# Mutations of an antibody Fv against a Lachnospiraceae phosphohydrolase

The target was a phosphohydrolase from a Lachnospiraceae bacterium.

Target sequence: MATYLKTYSGLKLDPVHPEEKDICIRDIAHALSLVCRGNGQTTHFYSVGQHCLNCEREAFTRGYDKRIRLACLLHDAAEAYMSDLIRPIKVMMPEYSVMESRLLNVIFNKYGLSDLSEEEWKLVKEIDDVLLEVDLAELLKEPAPEHGYRCLKWPDISFRPFTEVEEAYIKKAEELGVLAE

Starting Fv, numbered sequentially along each chain: VH: DVQLQESGPSLVKPSQTLSLTCSVTGDSISKDGWSWIRKFPGNRLEYMGYVGSEGKTHYNPSLKSRISITRDTSKNQYYLDLNSVTTEDTATYYCANGAHAYWGQGTLVTVSA VL: DIVLTQSPATLSVTPGNSVSLSCRASQSVGRQLHWYQQKSHESPRLLIKAASKLESGIPSRFSGSGSGTDFTLSINSVETEDFGMYFCQQLFFLPDTFGGGTKLEIK

Every structure and outcome described here came from prediction, and no binding was measured.

1. The light-chain mutation F93R, in CDR-L3, was superior to the starting design by the score. Phe93 had packed against target Tyr149. Arginine kept that contact and added a hydrogen bond to the backbone of target His147, although light-chain Phe92 lost touch with target Glu126. A long side chain with a polar tip probably suited this loop because it could both pack and reach a backbone carbonyl. This mutant became the running best.

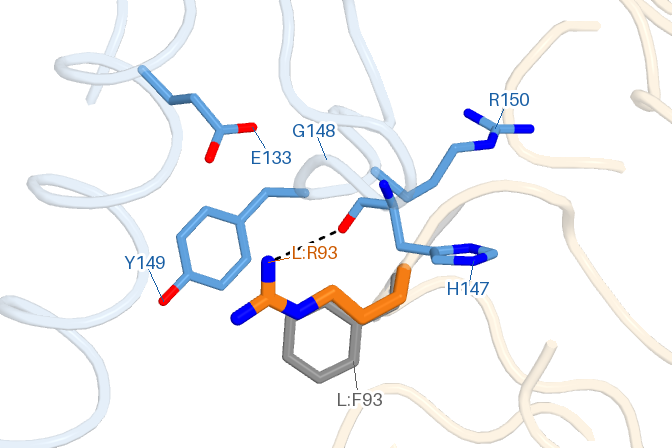
Light-chain F93R beside target His147 and Tyr149, with the old side chain in gray, the new one in orange and target residues in blue. The close-ups each come from a single predicted structure, whose polar contacts are dashed; some don't hold up in repeat predictions, and the text doesn't count them.

2. Heavy-chain D32N, in CDR-H1, was far inferior to the running best by the score. Asp32 had rested against target Lys153, its salt-bridge partner in the starting design, whereas the mutant could not be placed reliably on the target. Asparagine has nearly the same shape without the charge, which suggested that the carboxylate mattered. The mutation was dropped.

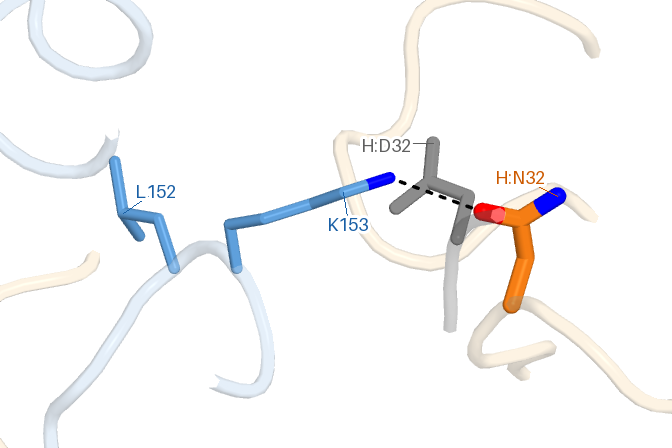
Heavy-chain D32N with target Leu152 and Lys153.

3. With light-chain D96E, the mutant was inferior by the score and was not kept. Like Asp96, the glutamate packed on target Arg150 and formed a salt bridge with it, but light-chain Leu91 no longer packed on that arginine. The extra methylene may have disturbed the fit within CDR-L3, so that the same charge was not enough.

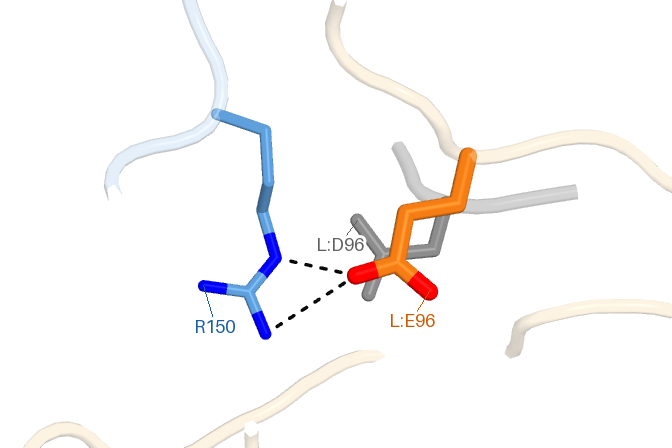
Light-chain D96E with target Arg150.

4. Heavy-chain E54L combined with light-chain P95N and D96W was far inferior by the score. No dependable binding mode emerged. Heavy-chain Glu54 had lain near the like charge of target Asp156, and light-chain Pro95 had only grazed target His147. Replacing light-chain Asp96 with a bulky, neutral tryptophan removed the acid that paired with target Arg150, a plausible but unisolated cause. The running best stood.

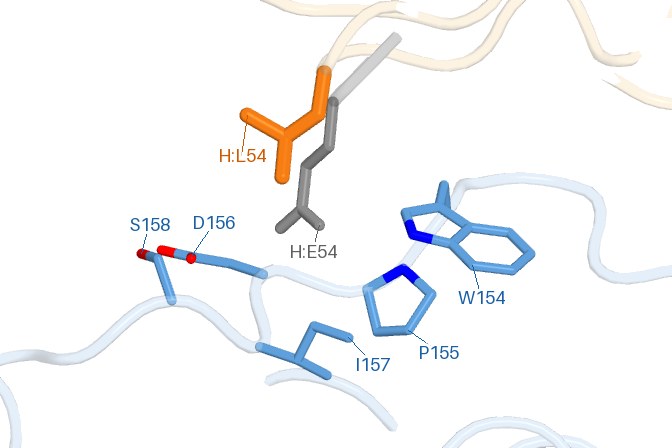
Heavy-chain E54L near target Trp154 and Asp156, with the mutant laid onto the earlier pose.

5. The next mutant carried heavy-chain E54D and light-chain Q32N, F92I and D96R. By the score it was greatly inferior, and it was discarded with its placement unresolved. In the light chain, Gln32 had packed on target Arg62 and hydrogen-bonded to target Tyr64, while Phe92 had packed on target Tyr149. Heavy-chain Asp54 retained the negative charge that had lain near target Asp156. The likeliest liability was light-chain Arg96, which would have confronted target Arg150 with another positive charge.

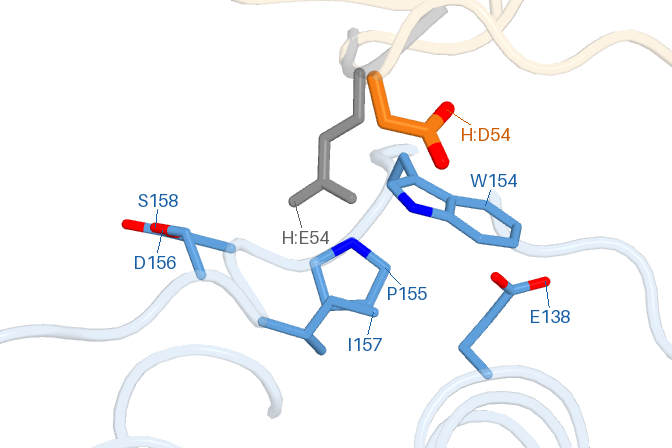
Heavy-chain E54D near target Trp154 and Asp156, with the mutant superposed on the earlier pose.

6. Light-chain R31G, L91P and L94T together proved inferior by the score. Arg31 had packed on target Leu123, but glycine merely brushed target Glu126. Pro91 kept the contact with target Leu152 and lost that with Arg150. Thr94 preserved the leucine's contacts and added a hydrogen bond to the backbone of target Gly148. Elsewhere, heavy-chain His58 gained packing on target Trp154, and light-chain Phe92 on target Glu126. The packing lost with the two longer side chains may have outweighed these gains, and the set was rejected.

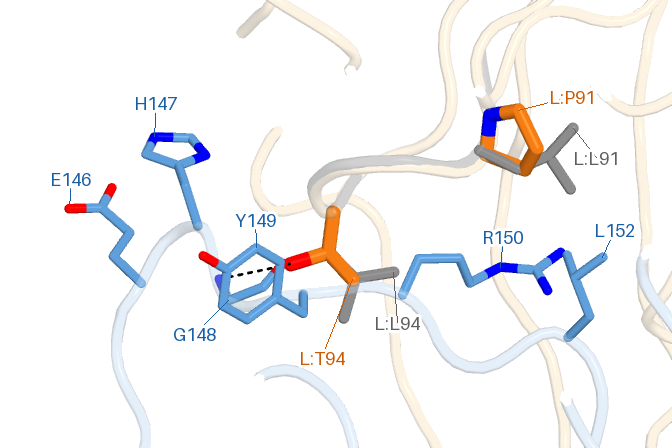
Light-chain L94T and L91P with target Gly148, Arg150 and Leu152.

7. Heavy-chain E54V and H100D, made with light-chain A50Y and K53H, gave a mutant far inferior by the score. Its position on the target was uncertain. Heavy-chain His100, in CDR-H3, had hydrogen-bonded to target Arg150. In CDR-L2, Ala50 had lightly touched target Arg62 and Tyr64, and Lys53 had packed on target Gly63. Removing the acid near target Asp156 and adding one near Arg150 might have seemed favorable, so these contacts did not readily explain the result. Nothing was carried forward.

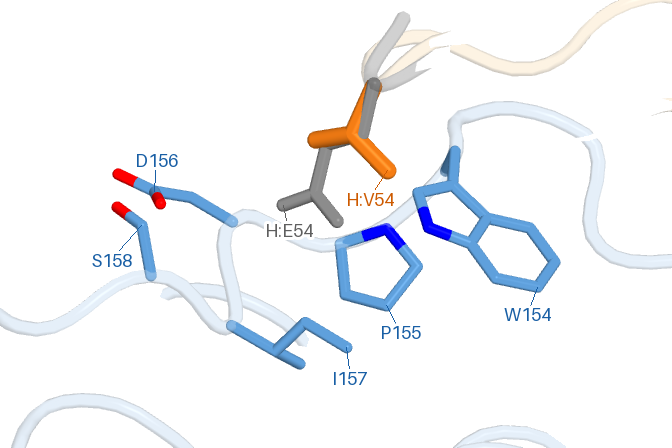
Heavy-chain E54V near target Trp154 and Asp156, with the mutant placed on the earlier pose.

8. Combining heavy-chain D32Y with light-chain R31G, F92L and R93D left the design inferior by a wide margin in the score. No trustworthy complex was predicted. The mutations replaced side chains that had packed on target Lys153, Leu123 and Tyr149, including the arginine that bonded to the backbone of target His147. Any of these losses could have contributed, and the running best was retained.

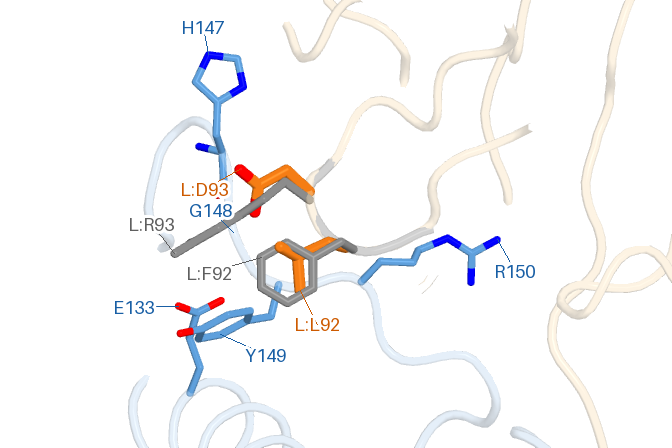
Light-chain F92L and R93D near target His147 and Tyr149, with the mutant overlaid on the earlier pose.

9. Heavy-chain D32L alone was far inferior by the score and was set aside. The contact of Asp32 with target Lys153 gave way to an ill-defined complex. Neither a polar nor a hydrophobic neutral residue had been able to replace the aspartate, which strengthened the inference that its charge was useful beside the lysine.

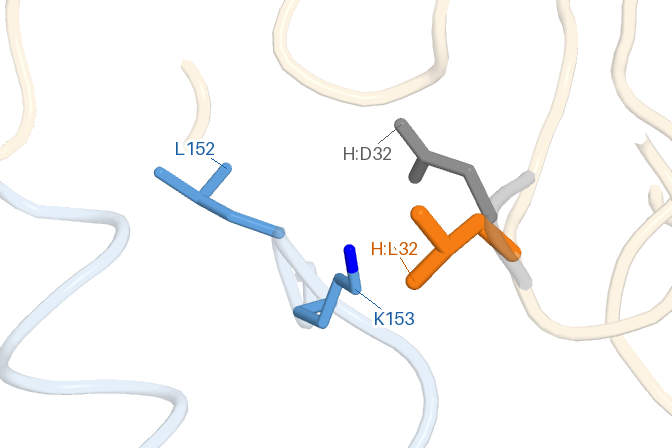
Heavy-chain D32L near target Leu152 and Lys153, with the mutant laid onto the earlier pose.

10. Heavy-chain G52S and K56R with light-chain Q32N and F92K were superior by the score, and all four entered the running best. In CDR-H2, Ser52 packed on target Trp154 where glycine had made no steady contact, and Arg56 preserved the lysine's contacts with target Glu138 and Trp154. Light-chain Asn32 exchanged the glutamine's contacts for hydrogen bonds to target Arg62 and Glu126. Light-chain Lys92 kept the packing on target Tyr149 and the backbone bond to Arg150, while its amine formed a salt bridge with Glu126. Light-chain Leu94 lost its backbone bond to target His147. Polar partners for Glu126 probably helped, although no mutation could be credited alone.

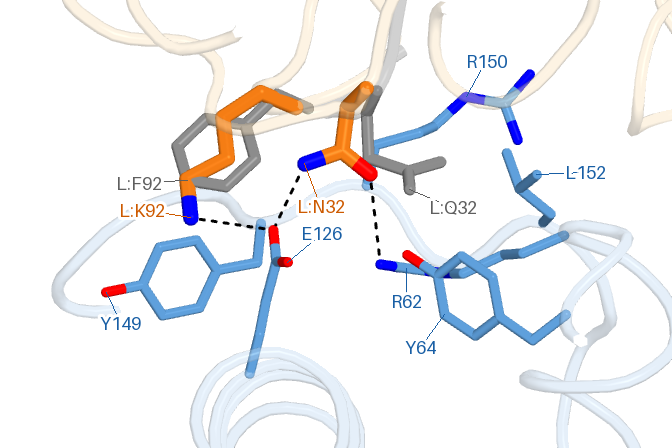
Light-chain F92K and Q32N with target Arg62, Glu126 and Tyr149.

11. Heavy-chain G33N was joined by light-chain G30L and K53T, and by the score this mutant was superior. Neither glycine had made a steady contact. Heavy-chain Asn33 now hydrogen-bonded to the backbone of target Cys151 and Leu152, and light-chain Leu30 packed on target Lys122, Leu123 and Glu126. Light-chain Thr53 bonded to the backbone of target Gly63, which lysine had only skimmed.

Heavy-chain Tyr50 also gained a bond to the backbone of target Tyr149, and light-chain Asn32 one to target Tyr64. Against this, heavy-chain Lys31 and Asp32 lost their hydrogen bond and salt bridge to target Lys153, so that salt bridge itself appeared dispensable. Filling unused space with an amide against the loop and a leucine against the helix plausibly outweighed the losses. This became the running best.

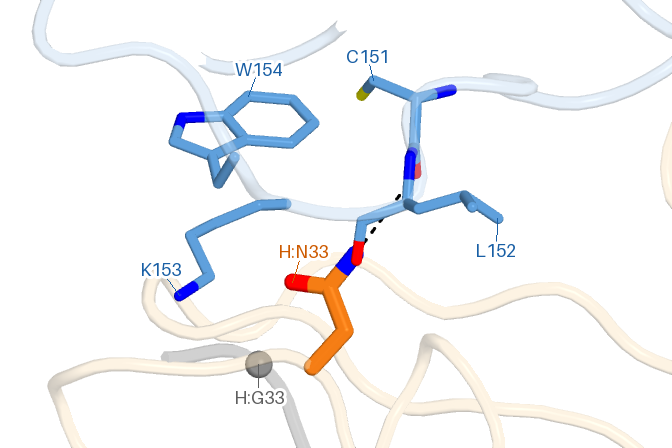
Heavy-chain G33N with target Cys151 and Leu152.

12. The mutant with heavy-chain S53R and H58S and light-chain R31E was markedly inferior by the score. It had no convincing placement and was abandoned. The two heavy-chain residues had been peripheral, whereas light-chain Arg31 had formed salt bridges with target Asp65 and Glu119 and packed on Leu123. Reversing its charge beside those acids was the most probable cause.

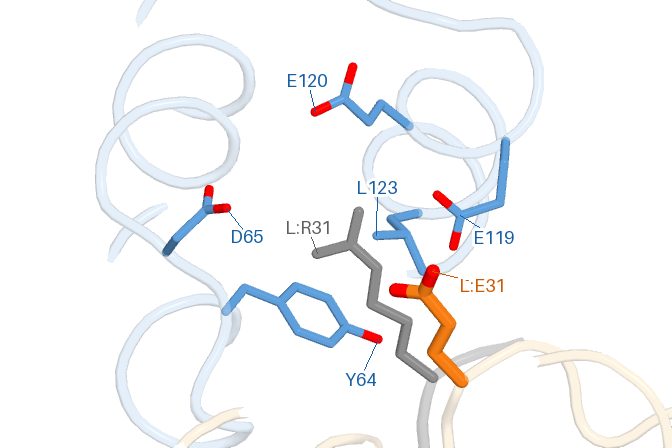
Light-chain R31E near target Asp65, Glu119 and Leu123, with the mutant superposed on the earlier pose.

13. Light-chain L30I, R93T, L94F and D96S were, as a group, far inferior by the score. The prediction did not settle on a reliable complex. Leu30 had packed on the target helix and Leu94 on target Gly148 and Arg150, and their replacements differed in shape. Arg93 by then made only a faint contact. Serine also removed the salt bridge from Asp96 to target Arg150, again a likely cost. None was adopted.

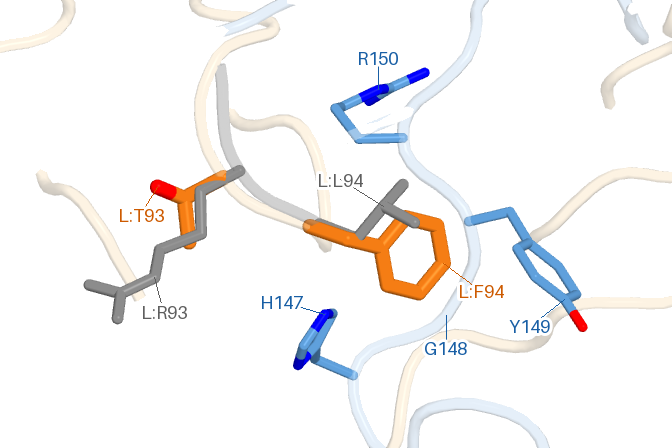
Light-chain L94F and R93T near target Gly148 and Arg150, with the mutant placed on the earlier pose.

14. Heavy-chain K31W and R56A plus light-chain A50I yielded a mutant that was much inferior by the score, leaving the running best unchanged. Its binding mode was indeterminate. Heavy-chain Lys31 had scarcely reached target Lys153, but Arg56 had paired with target Glu138 and packed on Trp154, which alanine was too short to do. Isoleucine may also have crowded target Gly63 and Tyr64, where light-chain Ala50 had fitted.

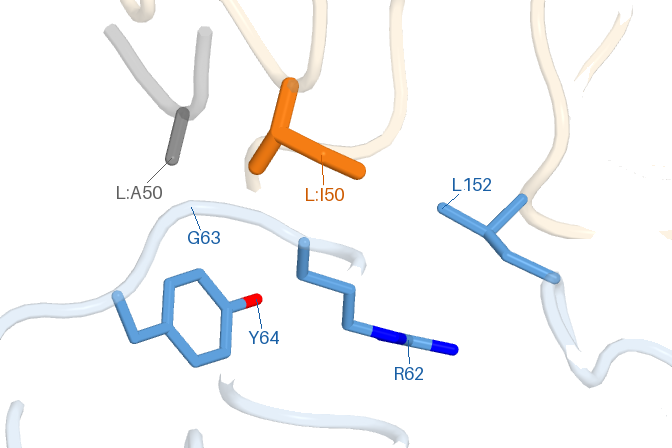
Light-chain A50I with target Arg62, Gly63 and Tyr64.

15. Heavy-chain N33Y and R56N accompanied light-chain L30D and A50Y. The result was far inferior by the score and was not retained. The antibody shifted on the target. Heavy-chain Tyr33 contacted target Arg150, Cys151 and Trp154, and light-chain Tyr50 contacted target Arg62, Tyr64 and Leu152. However, heavy-chain Asn56 offered target Glu138 a hydrogen bond in place of a salt bridge, light-chain Asp30 traded helix packing for a like charge near target Glu126, and light-chain Arg31 lost its hold on target Glu119 and Leu123. The new aromatic contacts apparently could not offset poorer charge matching in the displaced pose.

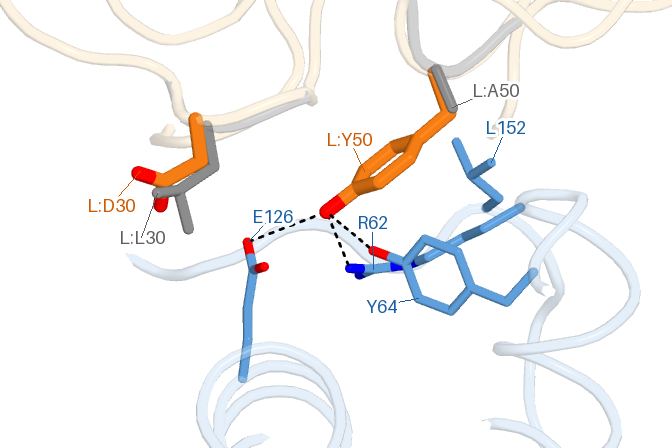
Light-chain A50Y and L30D with target Arg62, Tyr64 and Glu126, with the old binder laid onto the new pose.

16. Heavy-chain N33E and Y50F with light-chain R31K were inferior by the score and were not carried forward. Heavy-chain Glu33 left the backbone of target Cys151 and Leu152 for Lys153 and Trp154. Heavy-chain Phe50 packed on target Trp154 but lacked the hydroxyl that had bonded to the backbone of Tyr149. Light-chain Lys31 kept target Leu123 but neither salt bridge, and light-chain Leu30 lost most of its packing. The heavy chain regained its bonds to target Lys153, yet these seemingly did not compensate.

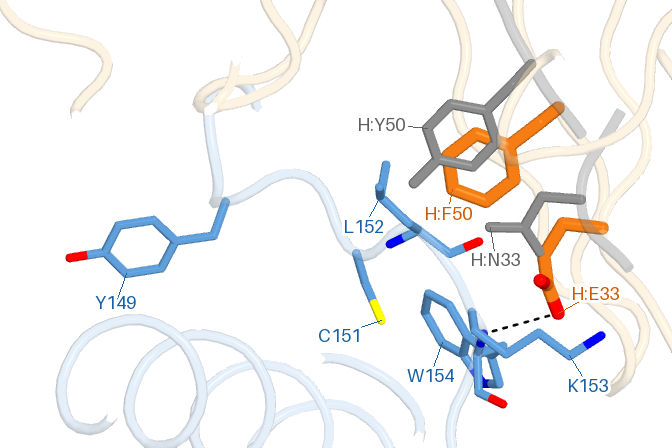
Heavy-chain N33E and Y50F with target Tyr149, Cys151, Leu152, Lys153 and Trp154.

The best design overall was mutant 11, which was far superior to the start by the score and had a confidently predicted interface. It carried heavy-chain G33N, G52S and K56R and light-chain G30L, Q32N, K53T, F92K and F93R.

Final sequence: VH: DVQLQESGPSLVKPSQTLSLTCSVTGDSISKDNWSWIRKFPGNRLEYMGYVSSEGRTHYNPSLKSRISITRDTSKNQYYLDLNSVTTEDTATYYCANGAHAYWGQGTLVTVSA VL: DIVLTQSPATLSVTPGNSVSLSCRASQSVLRNLHWYQQKSHESPRLLIKAASTLESGIPSRFSGSGSGTDFTLSINSVETEDFGMYFCQQLKRLPDTFGGGTKLEIK

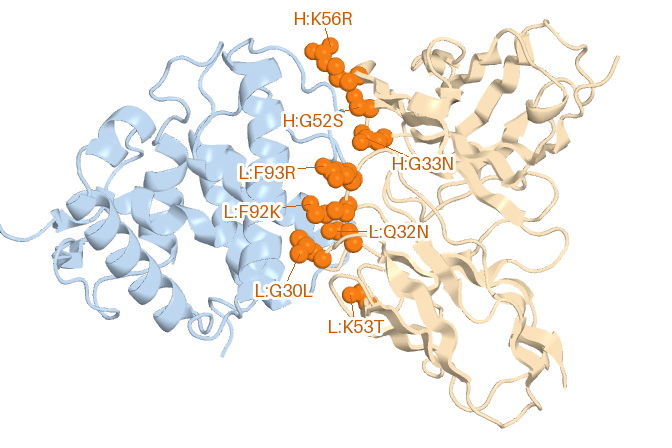
The final complex, with the target in pale blue, the binder in pale orange and side chains differing from the start as orange spheres.

The predictions favored a binder that gripped the target loop from Gly148 to Trp154. Single mutations gave the firmest evidence, supporting aspartate at light-chain 96 opposite target Arg150, aspartate at heavy-chain 32 beside target Lys153, and arginine over phenylalanine at light-chain 93, although its early contacts later faded. Heavy-chain Asn33 and Tyr50 supplied hydrogen bonds to the loop's backbone, while light-chain Leu91 and Leu94 and heavy-chain Ser52 packed against it.

Around the loop, combined mutations suggested that the target's acids were best met by long basic side chains: light-chain Arg31 for Asp65 and Glu119, light-chain Lys92 for Glu126, and heavy-chain Arg56 for Glu138. The predictions also favored leucine at light-chain 30 against the target helix, and compact light-chain residues (Asn32, Ala50 and Thr53) near target Gly63 and Tyr64. They disfavored neutralizing heavy-chain Asp32, lengthening or otherwise replacing light-chain Asp96, and, less certainly, placing acids at light-chain 30 or 31 or bulky residues at light-chain 50.